# Reading substitutions in a nanobody against a DNA methyltransferase

The target is an archaeal methylated-DNA--[protein]-cysteine S-methyltransferase.

Target sequence: MNSLKEILGRRVFVKFLLQNNDVIAYAWHYTKERALNHMRRIMDYHLLEGKISSSRNLEEWLAKRLREVLIDGKRFRLPEIEYKNRRVYIELTKVPHGETITYGELSKRAGIRYPEMLVTLMRNPLQVLIPCHRLLTKRGTLMGFYPLGKEVKKQLLEMEMKSNKVDPIEM

Starting nanobody, numbered sequentially along the chain: EVQLVESGGGVVQPGGSLRLSCVASRINLSILIMAWYRQTPGNQRDWLATIDTDGDEHYADSVKGRFTVSRDNAKNTVYLQMNSLRPEDTALYYCRDLTYEYWGQGTLVTVSS

Modelled complex:
């Protein structure tokens, strides 16, 4: 599974934000215009600046990082960027592959009020690498997955369950 | 331009009920996570309730069991049903779109005899 389409289950357009040749954010959506608008919202929220770019090489870089998190179970290390409400992302990266926590528990762990945490999640600069797909409501529902939709979140969670789960009999 | 307009505020006696409405324009409510806040003079806005795109509801402890948030996507409207009102519920009430961070202008609720 080597492409963004194969990982996400649908074609997307991606904009990358580069600072000193490092990817510090990316934004994806179903059209180029919507991806750029999402990038601008991320940049505005976090007060980020840099070069906005897209390329096949950047998409392949991202697909490799996503595979490491989703398939190989590697924990992503949050870059040393002053993202707004950074504690939310730090606590989210601690959620292990194939596991979930509730939105309420994340709010508690991060020390960020619930509605503010939700806004912070919708401005995730490194979506899925910072594993926003590993969140469920207290009732066990998906809530949402801005901007690609909750069906993508469902697919990502199922991918993690299949790739690293040992059959219940073996456990 | 996107606008959120609250209505339904007014004067009500303790123990009474009131329903607030928040009408969104120039944006499709069905894709928004919506919230209600209130503010008393000299204080920050307090979060009351959130309703997600699936209709799942979350409440602050101070209003849980008395207030109900709901949405009617066909009318592009979010509601806050307020029951068993108390004088301390007197405040300016705001709706907020958490997805794009738009705010309404507010509607005043006064609970007094």
């Amino acid at each position: 599974m080597n492409s963004l389409k194969e990982i996400l289950g649908r074609r997307v357009f991606v904009k990358f934000l580069l600072q000193n040749n490092d990817v510090i954010a990316y934004a994806w959506h179903y059209t180029k215009e919507r991806a750029l608008n999402h990038m601008r919202r991320i940049m505005d929220y976090h007060l980020l600046e840099g070069k906005i770019s897209s390329s096949r090489n950047l998409e392949e870089w991202l697909a490799k990082r996503l595979r490491e998190v989703l398939i190989d179970g590697k924990r992503f290390r949050l870059p040393e960027i002053e993202y707004k409400n950074r504690r939310v992302y730090i606590e989210l990266t601690k959620v292990p592959h194939g596991e979930t926590i509730t939105y309420g528990e994340l709010s508690k762990r991060a020390g960020i009020r619930y509605p503010e945490m939700l806004v912070t999640l919708m401005r995730n600069p490194l979506q899925v690498l910072i594993p926003c797909h590993r969140l469920l409501t207290k009732r066990g529902t998906l809530m949402g997955f801005y901007p690609l939709g909750k069906e993508v979140k469902k697919q990502l969670l199922e991918m993690e369950m299949k790739s690293n789960k040992v059959d219940p009999i073996e456990m | 331009e996107v606008q959120l307009v609250e209505s339904g505020g007014g004067v009500v006696q303790p123990g009474g009920s009131l329903r607030l409405s928040c009408v969104a324009s120039r944006i499709n409510l069905s894709i928004l996570i919506m919230a209600w806040y209130r503010q008393t003079p000299g204080n920050q806005r307090d979060w009351l309730a959130t309703i997600d795109t699936d209709g799942d509801e979350h409440y602050a402890d101070s209003v849980k069991g008395r207030f109900t948030v709901s949405r009617d996507n066909a009318k592009n409207t979010v509601y806050l049903q307020m029951n068993s009102l108390r004088p301390e519920d007197t405040a300016l009430y705001y709706c907020r779109d958490l997805t794009y961070e738009y705010w309404g202008q507010g509607t005043l609720v006064t609970v007094s005899s």

All structures and binding outcomes here are computer predictions, not measurements.

## T99V

Should T99V, in the binder's CDR3, be avoided? Not necessarily; it is predicted to be neutral. Threonine lies against the target's M122 and Y146, and its backbone hydrogen-bonds to R123. Valine, similar in shape but without the hydroxyl, keeps only M122, and the binder's Y100 also loses touch with Y146. These contacts seem dispensable for now, and the starting design remains the baseline.

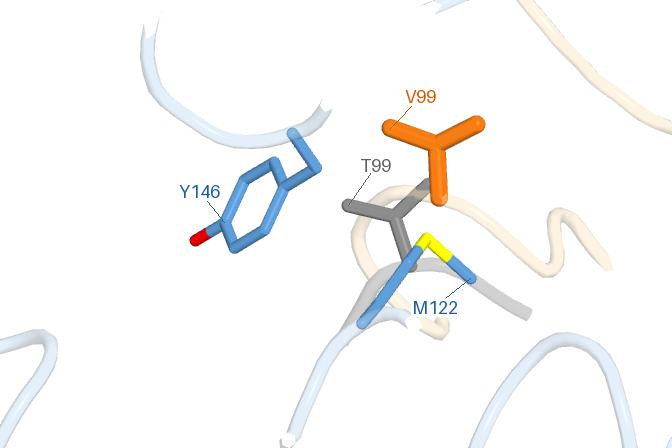
T99V near the target's M122 and Y146, with the old side chain in gray, the new one in orange and target residues in blue. These views use one predicted model apiece and draw its polar contacts as dashes; the text goes by what most predictions agree on, which may be fewer bonds.

## L98D

Does L98D, also in CDR3, improve recognition of the target? No, predicted recognition worsens. Leucine rests on P115 and V119, a nonpolar patch on a target helix. The mutant cannot be placed reliably, so its contacts are unknown, but a charged carboxylate would probably be costly to bury there.

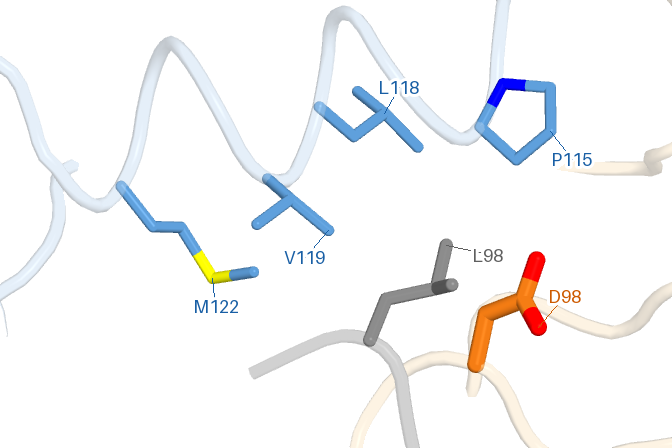
L98D near the target's P115, L118, V119 and M122.

## Y100V

How does Y100V, further along CDR3, look for binding? Poor; modelled binding deteriorates. The tyrosine ring lies against the target's R41 and Y146, and a flat aromatic suits both arginine and another ring. Valine may be too short to do the same, though this mutant yields no trustworthy structure to check.

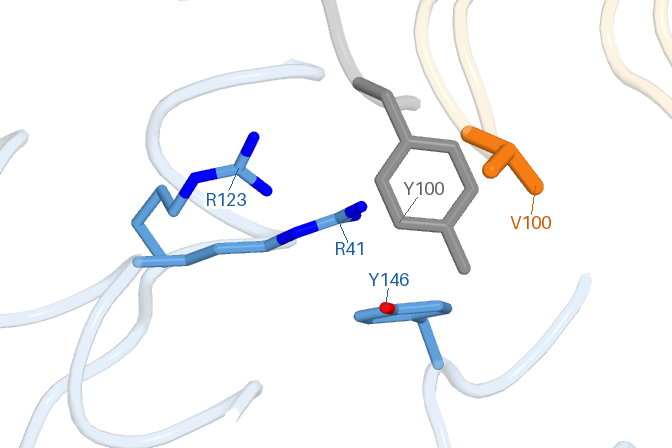
Y100V near the target's R41, R123 and Y146.

## L98N

What affinity change is expected for the L98N mutant? A decrease. Asparagine is close to leucine in size and carries no charge, but its amide is polar. Again the binder's placement is uncertain. Taken with aspartate, the result suggests that polarity, even without charge, is unwelcome against the target's P115 and V119.

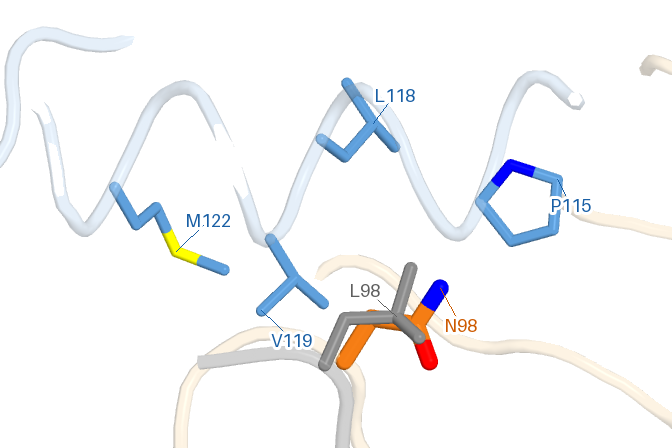
L98N beside the target's P115, L118, V119 and M122.

## T99A

Should T99A be avoided? Not necessarily; predicted binding stays about level. Alanine keeps the backbone hydrogen bond to R123 and the contact with Y146, while the binder's L98 takes over M122 and lets go of P115. The binder's W47 also leaves Y114, and its D56 loses a hydrogen bond to T141. Threonine's side chain appears to add little, and the baseline stands.

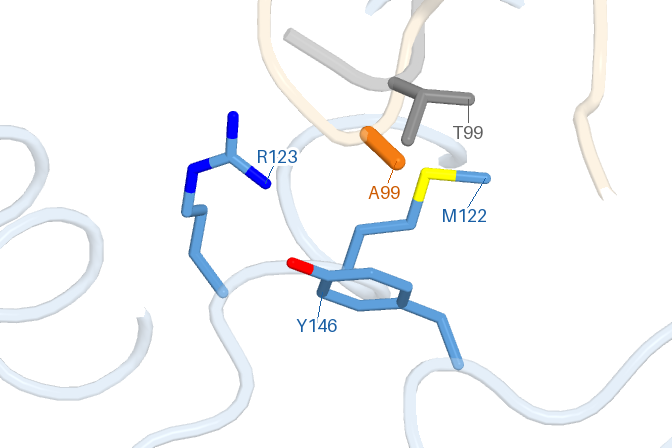
T99A near the target's M122, R123 and Y146.

## L98M

Does L98M confer improved recognition? No; predicted recognition is essentially unaffected. Methionine is nonpolar, like the leucine that covers the target's P115 and V119, which may be why it fares better than aspartate or asparagine. Its binding geometry is unresolved, however, so that reading is tentative. Leucine stays.

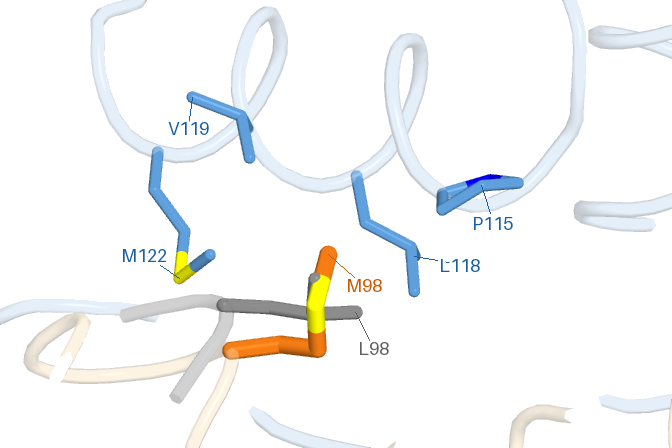
L98M alongside the target's P115, L118, V119 and M122.

## T99P

How does T99P look for binding? Unremarkable, with modelled binding little changed. Proline retains M122 but gives up Y146 and the backbone bond to R123. Elsewhere, the binder's I33 reaches L118 and its W47 reaches R113, while D56 loses its bond to T141. Gains and losses may cancel, and the baseline is unchanged.

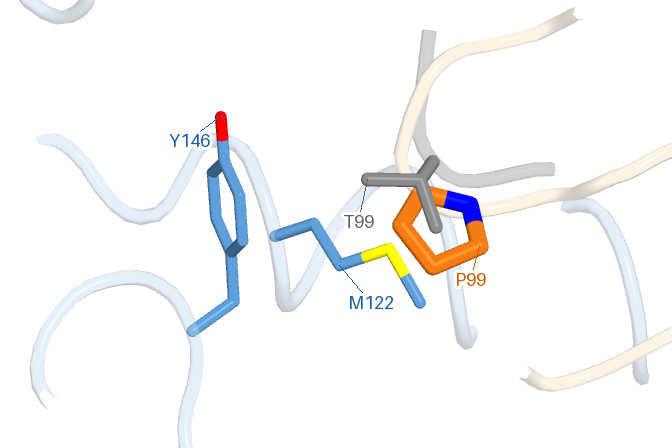
T99P near the target's M122 and Y146.

## D54P

What is the expected affinity change for D54P, in CDR2? None to speak of. Aspartate forms a salt bridge with the target's K150, whereas proline settles against M143, and the binder's D56 loses its hydrogen bond to T141. The compact ring's nonpolar contact may make up for the missing charge pair. The substitution is not kept.

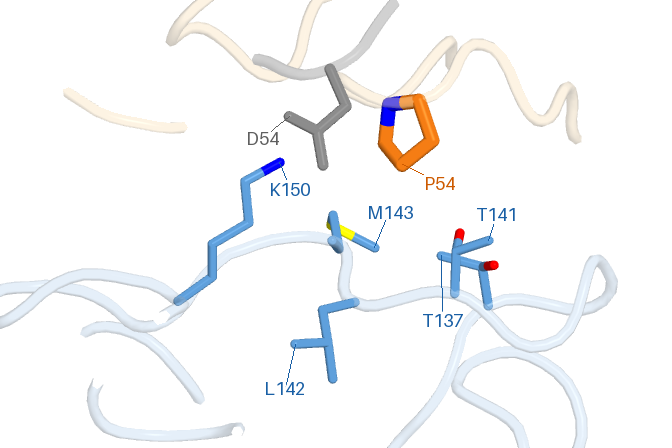
D54P near the target's T137, T141, L142, M143 and K150.

## T99W

Should T99W be avoided? No, it boosts predicted binding. Tryptophan keeps threonine's contacts with M122 and Y146 and extends to the target's G144 and F145, though the backbone bond to R123 goes. The binder's I33 gains L118, and W47 both touches R113 and makes a backbone hydrogen bond with it.

CDR2 pays a price: T53 loses its hydrogen bond to the M143 backbone, D54 its salt bridge with K150, and D56 its bond to T141. The broad indole probably outweighs these losses by covering surface that the smaller residues cannot. This mutant becomes the baseline.

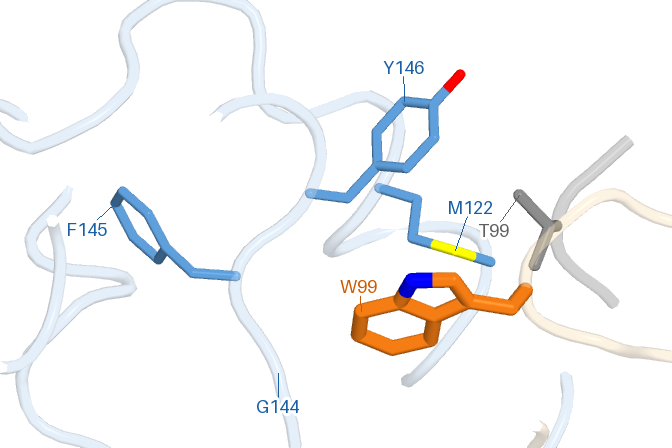
T99W near the target's M122, G144, F145 and Y146.

## H58E

Does H58E, in CDR2, improve recognition? Yes, predicted recognition improves greatly. Histidine in this baseline only leans on the target's Y114. Glutamate keeps that contact and also lies along K138, forming a salt bridge with it, so an acid seems well suited beside this basic loop.

The whole binder shifts as well. Its I33 trades L118 for M122, Y37 meets P115, D54 recovers the K150 salt bridge, and W47 leaves R113. The gain may owe as much to this reseating as to the new charge pair. The baseline is now T99W+H58E.

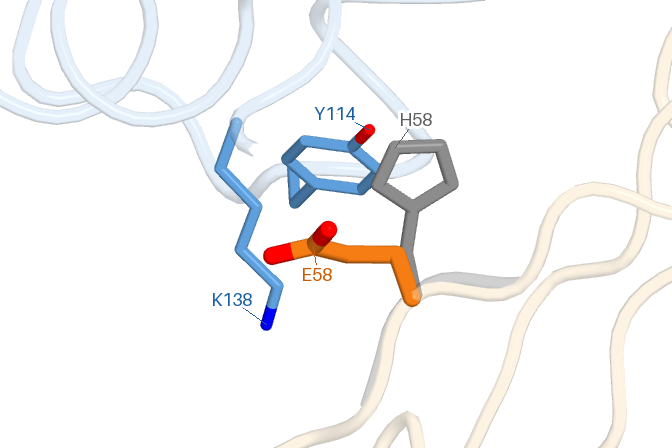
H58E near the target's Y114 and K138, with the old binder laid onto the new pose.

## D54F

How does D54F look for binding? Very poor; modelled binding deteriorates sharply. Aspartate both touches the target's K150 and pairs with its charge, while phenylalanine only touches it. Since proline was tolerated here in the starting design, the lost salt bridge may not be the whole story. A bulky ring may fit badly, or the shifted binder may depend more on this charge pair. Aspartate stays.

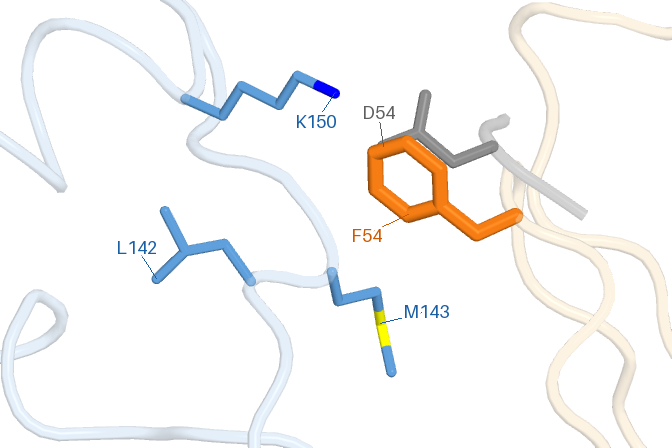
D54F near the target's L142, M143 and K150.

## D56V

What affinity change is expected for D56V, another CDR2 substitution? A large increase. In the baseline, aspartate makes a salt bridge with the target's R139 and a hydrogen bond to T141. Valine gives up both and nestles against T137, K138 and R139, while the binder's E58 loses its salt bridge with K138.

Lysine and arginine have long nonpolar stems, and valine probably gains by fitting against them without the cost of stripping water from a carboxylate. A basic loop need not be met with acid at every position. The baseline becomes T99W+H58E+D56V.

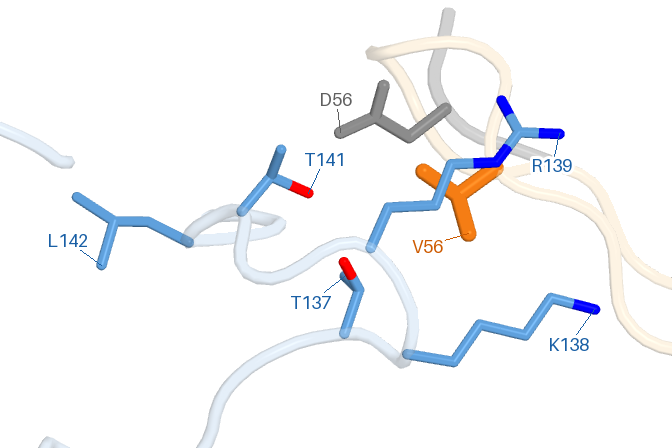
D56V near the target's T137, K138, R139, T141 and L142.

## E57G

Should E57G, next door in CDR2, be avoided? Yes, predicted binding drops. Glutamate forms a salt bridge with the target's R139, and its backbone hydrogen-bonds to K138. Glycine makes no lasting contact, and the binder's V56 slips off K138. Losing even the backbone bond suggests that glycine's flexibility loosens this stretch. The baseline holds.

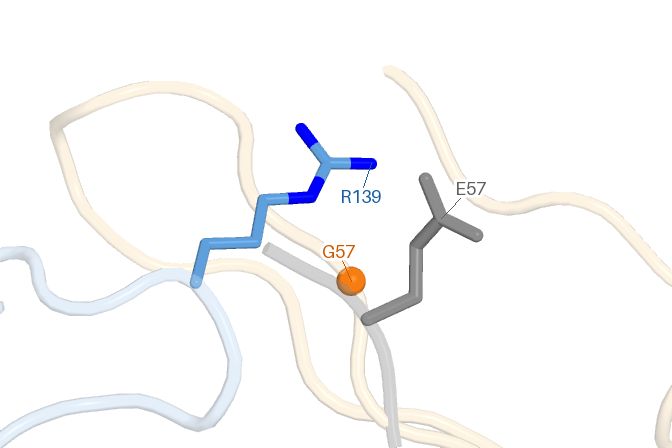
E57G near the target's R139.

## W99Y

Does W99Y confer improved recognition? No; predicted recognition is about the same. By this baseline, tryptophan contacts the target's R41, M122, R123 and Y146, with the backbone bond to R123 restored. Tyrosine keeps all of these, and also touches and hydrogen-bonds to H38. The binder's E58 regains its K138 salt bridge, but R96 loses one with E116 and L98 leaves P115. Either large aromatic seems to serve, and tryptophan is retained.

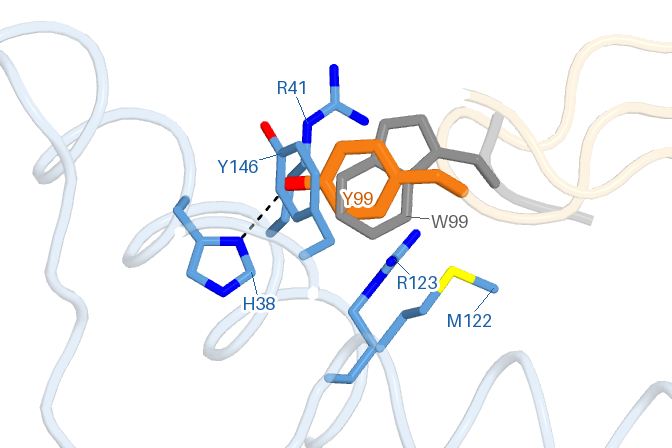
W99Y near the target's H38, R41, M122, R123 and Y146.

## D52E

How does D52E, in CDR2, look for binding? Poor; modelled binding weakens. Both acids rest against the target's M143, and the binder's E58 even recovers its salt bridge with K138, so the contacts do not explain the decline. The longer side chain may simply be harder to accommodate. Aspartate stays.

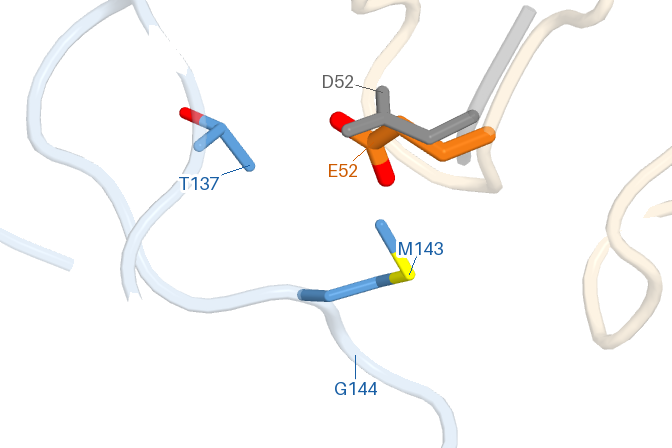
D52E near the target's T137, M143 and G144.

## R96K

What is the expected affinity change for R96K, in CDR3? Hardly any. Arginine forms a salt bridge with the target's E116. Lysine keeps the positive charge but finds no stable partner, while the binder's I31 gains a backbone hydrogen bond to Y146. The bridge either contributes little or is offset by that bond. The baseline keeps arginine.

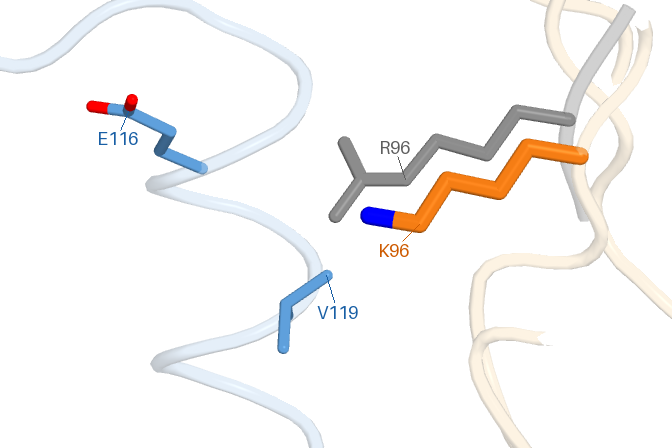
R96K near the target's E116 and V119.

## E57Q

Should E57Q be avoided? Not necessarily; it is predicted to be neutral. Glutamine loses the salt bridge with the target's R139 but preserves the backbone hydrogen bond to K138. Set beside glycine, which loses both, it suggests that a well-held backbone matters more here than charge. The substitution is not carried forward.

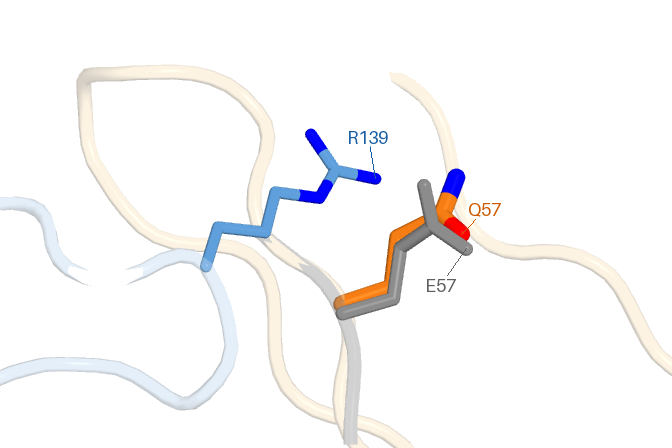
E57Q beside the target's R139.

## The resulting design

The best design overall is T99W+H58E+D56V. It is predicted to bind far better than the starting nanobody, and its interface is modelled with confidence.

Final sequence: EVQLVESGGGVVQPGGSLRLSCVASRINLSILIMAWYRQTPGNQRDWLATIDTDGVEEYADSVKGRFTVSRDNAKNTVYLQMNSLRPEDTALYYCRDLWYEYWGQGTLVTVSS

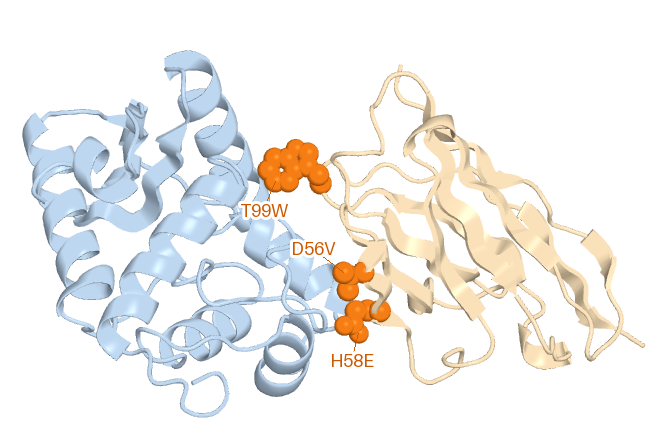
The whole final complex, with the target in pale blue, the binder in pale orange and the side chains that differ from the start as orange spheres.

## What this target wants from a binder

On the target's helical patch of P115, L118, V119 and M122, the predictions favor nonpolar cover. Leucine at binder position 98 supplies it, flanked by I33 and the framework residues Y37 and W47. Methionine may also serve at 98, but aspartate and asparagine are disfavored. Position 99 does best with a large aromatic, tryptophan or tyrosine, spanning R41, M122, R123 and Y146. At 100, tyrosine against R41 is preferred to valine.

Along the target's loop from T137 to M143, the predictions favor a mixture in CDR2: valine at 56 against T137, K138 and R139, and glutamate at 58 beside Y114 and K138. Position 57 accepts glutamate or glutamine, both of which keep the backbone bond to K138, but glycine is best avoided. Aspartate is favored over glutamate at 52, against M143, and strongly over phenylalanine at 54, facing K150.

Salt bridges alone are a poor guide. Those from binder positions 57 and 96 can go with little predicted cost, and trading the one at 56 for nonpolar contact brings a large predicted gain.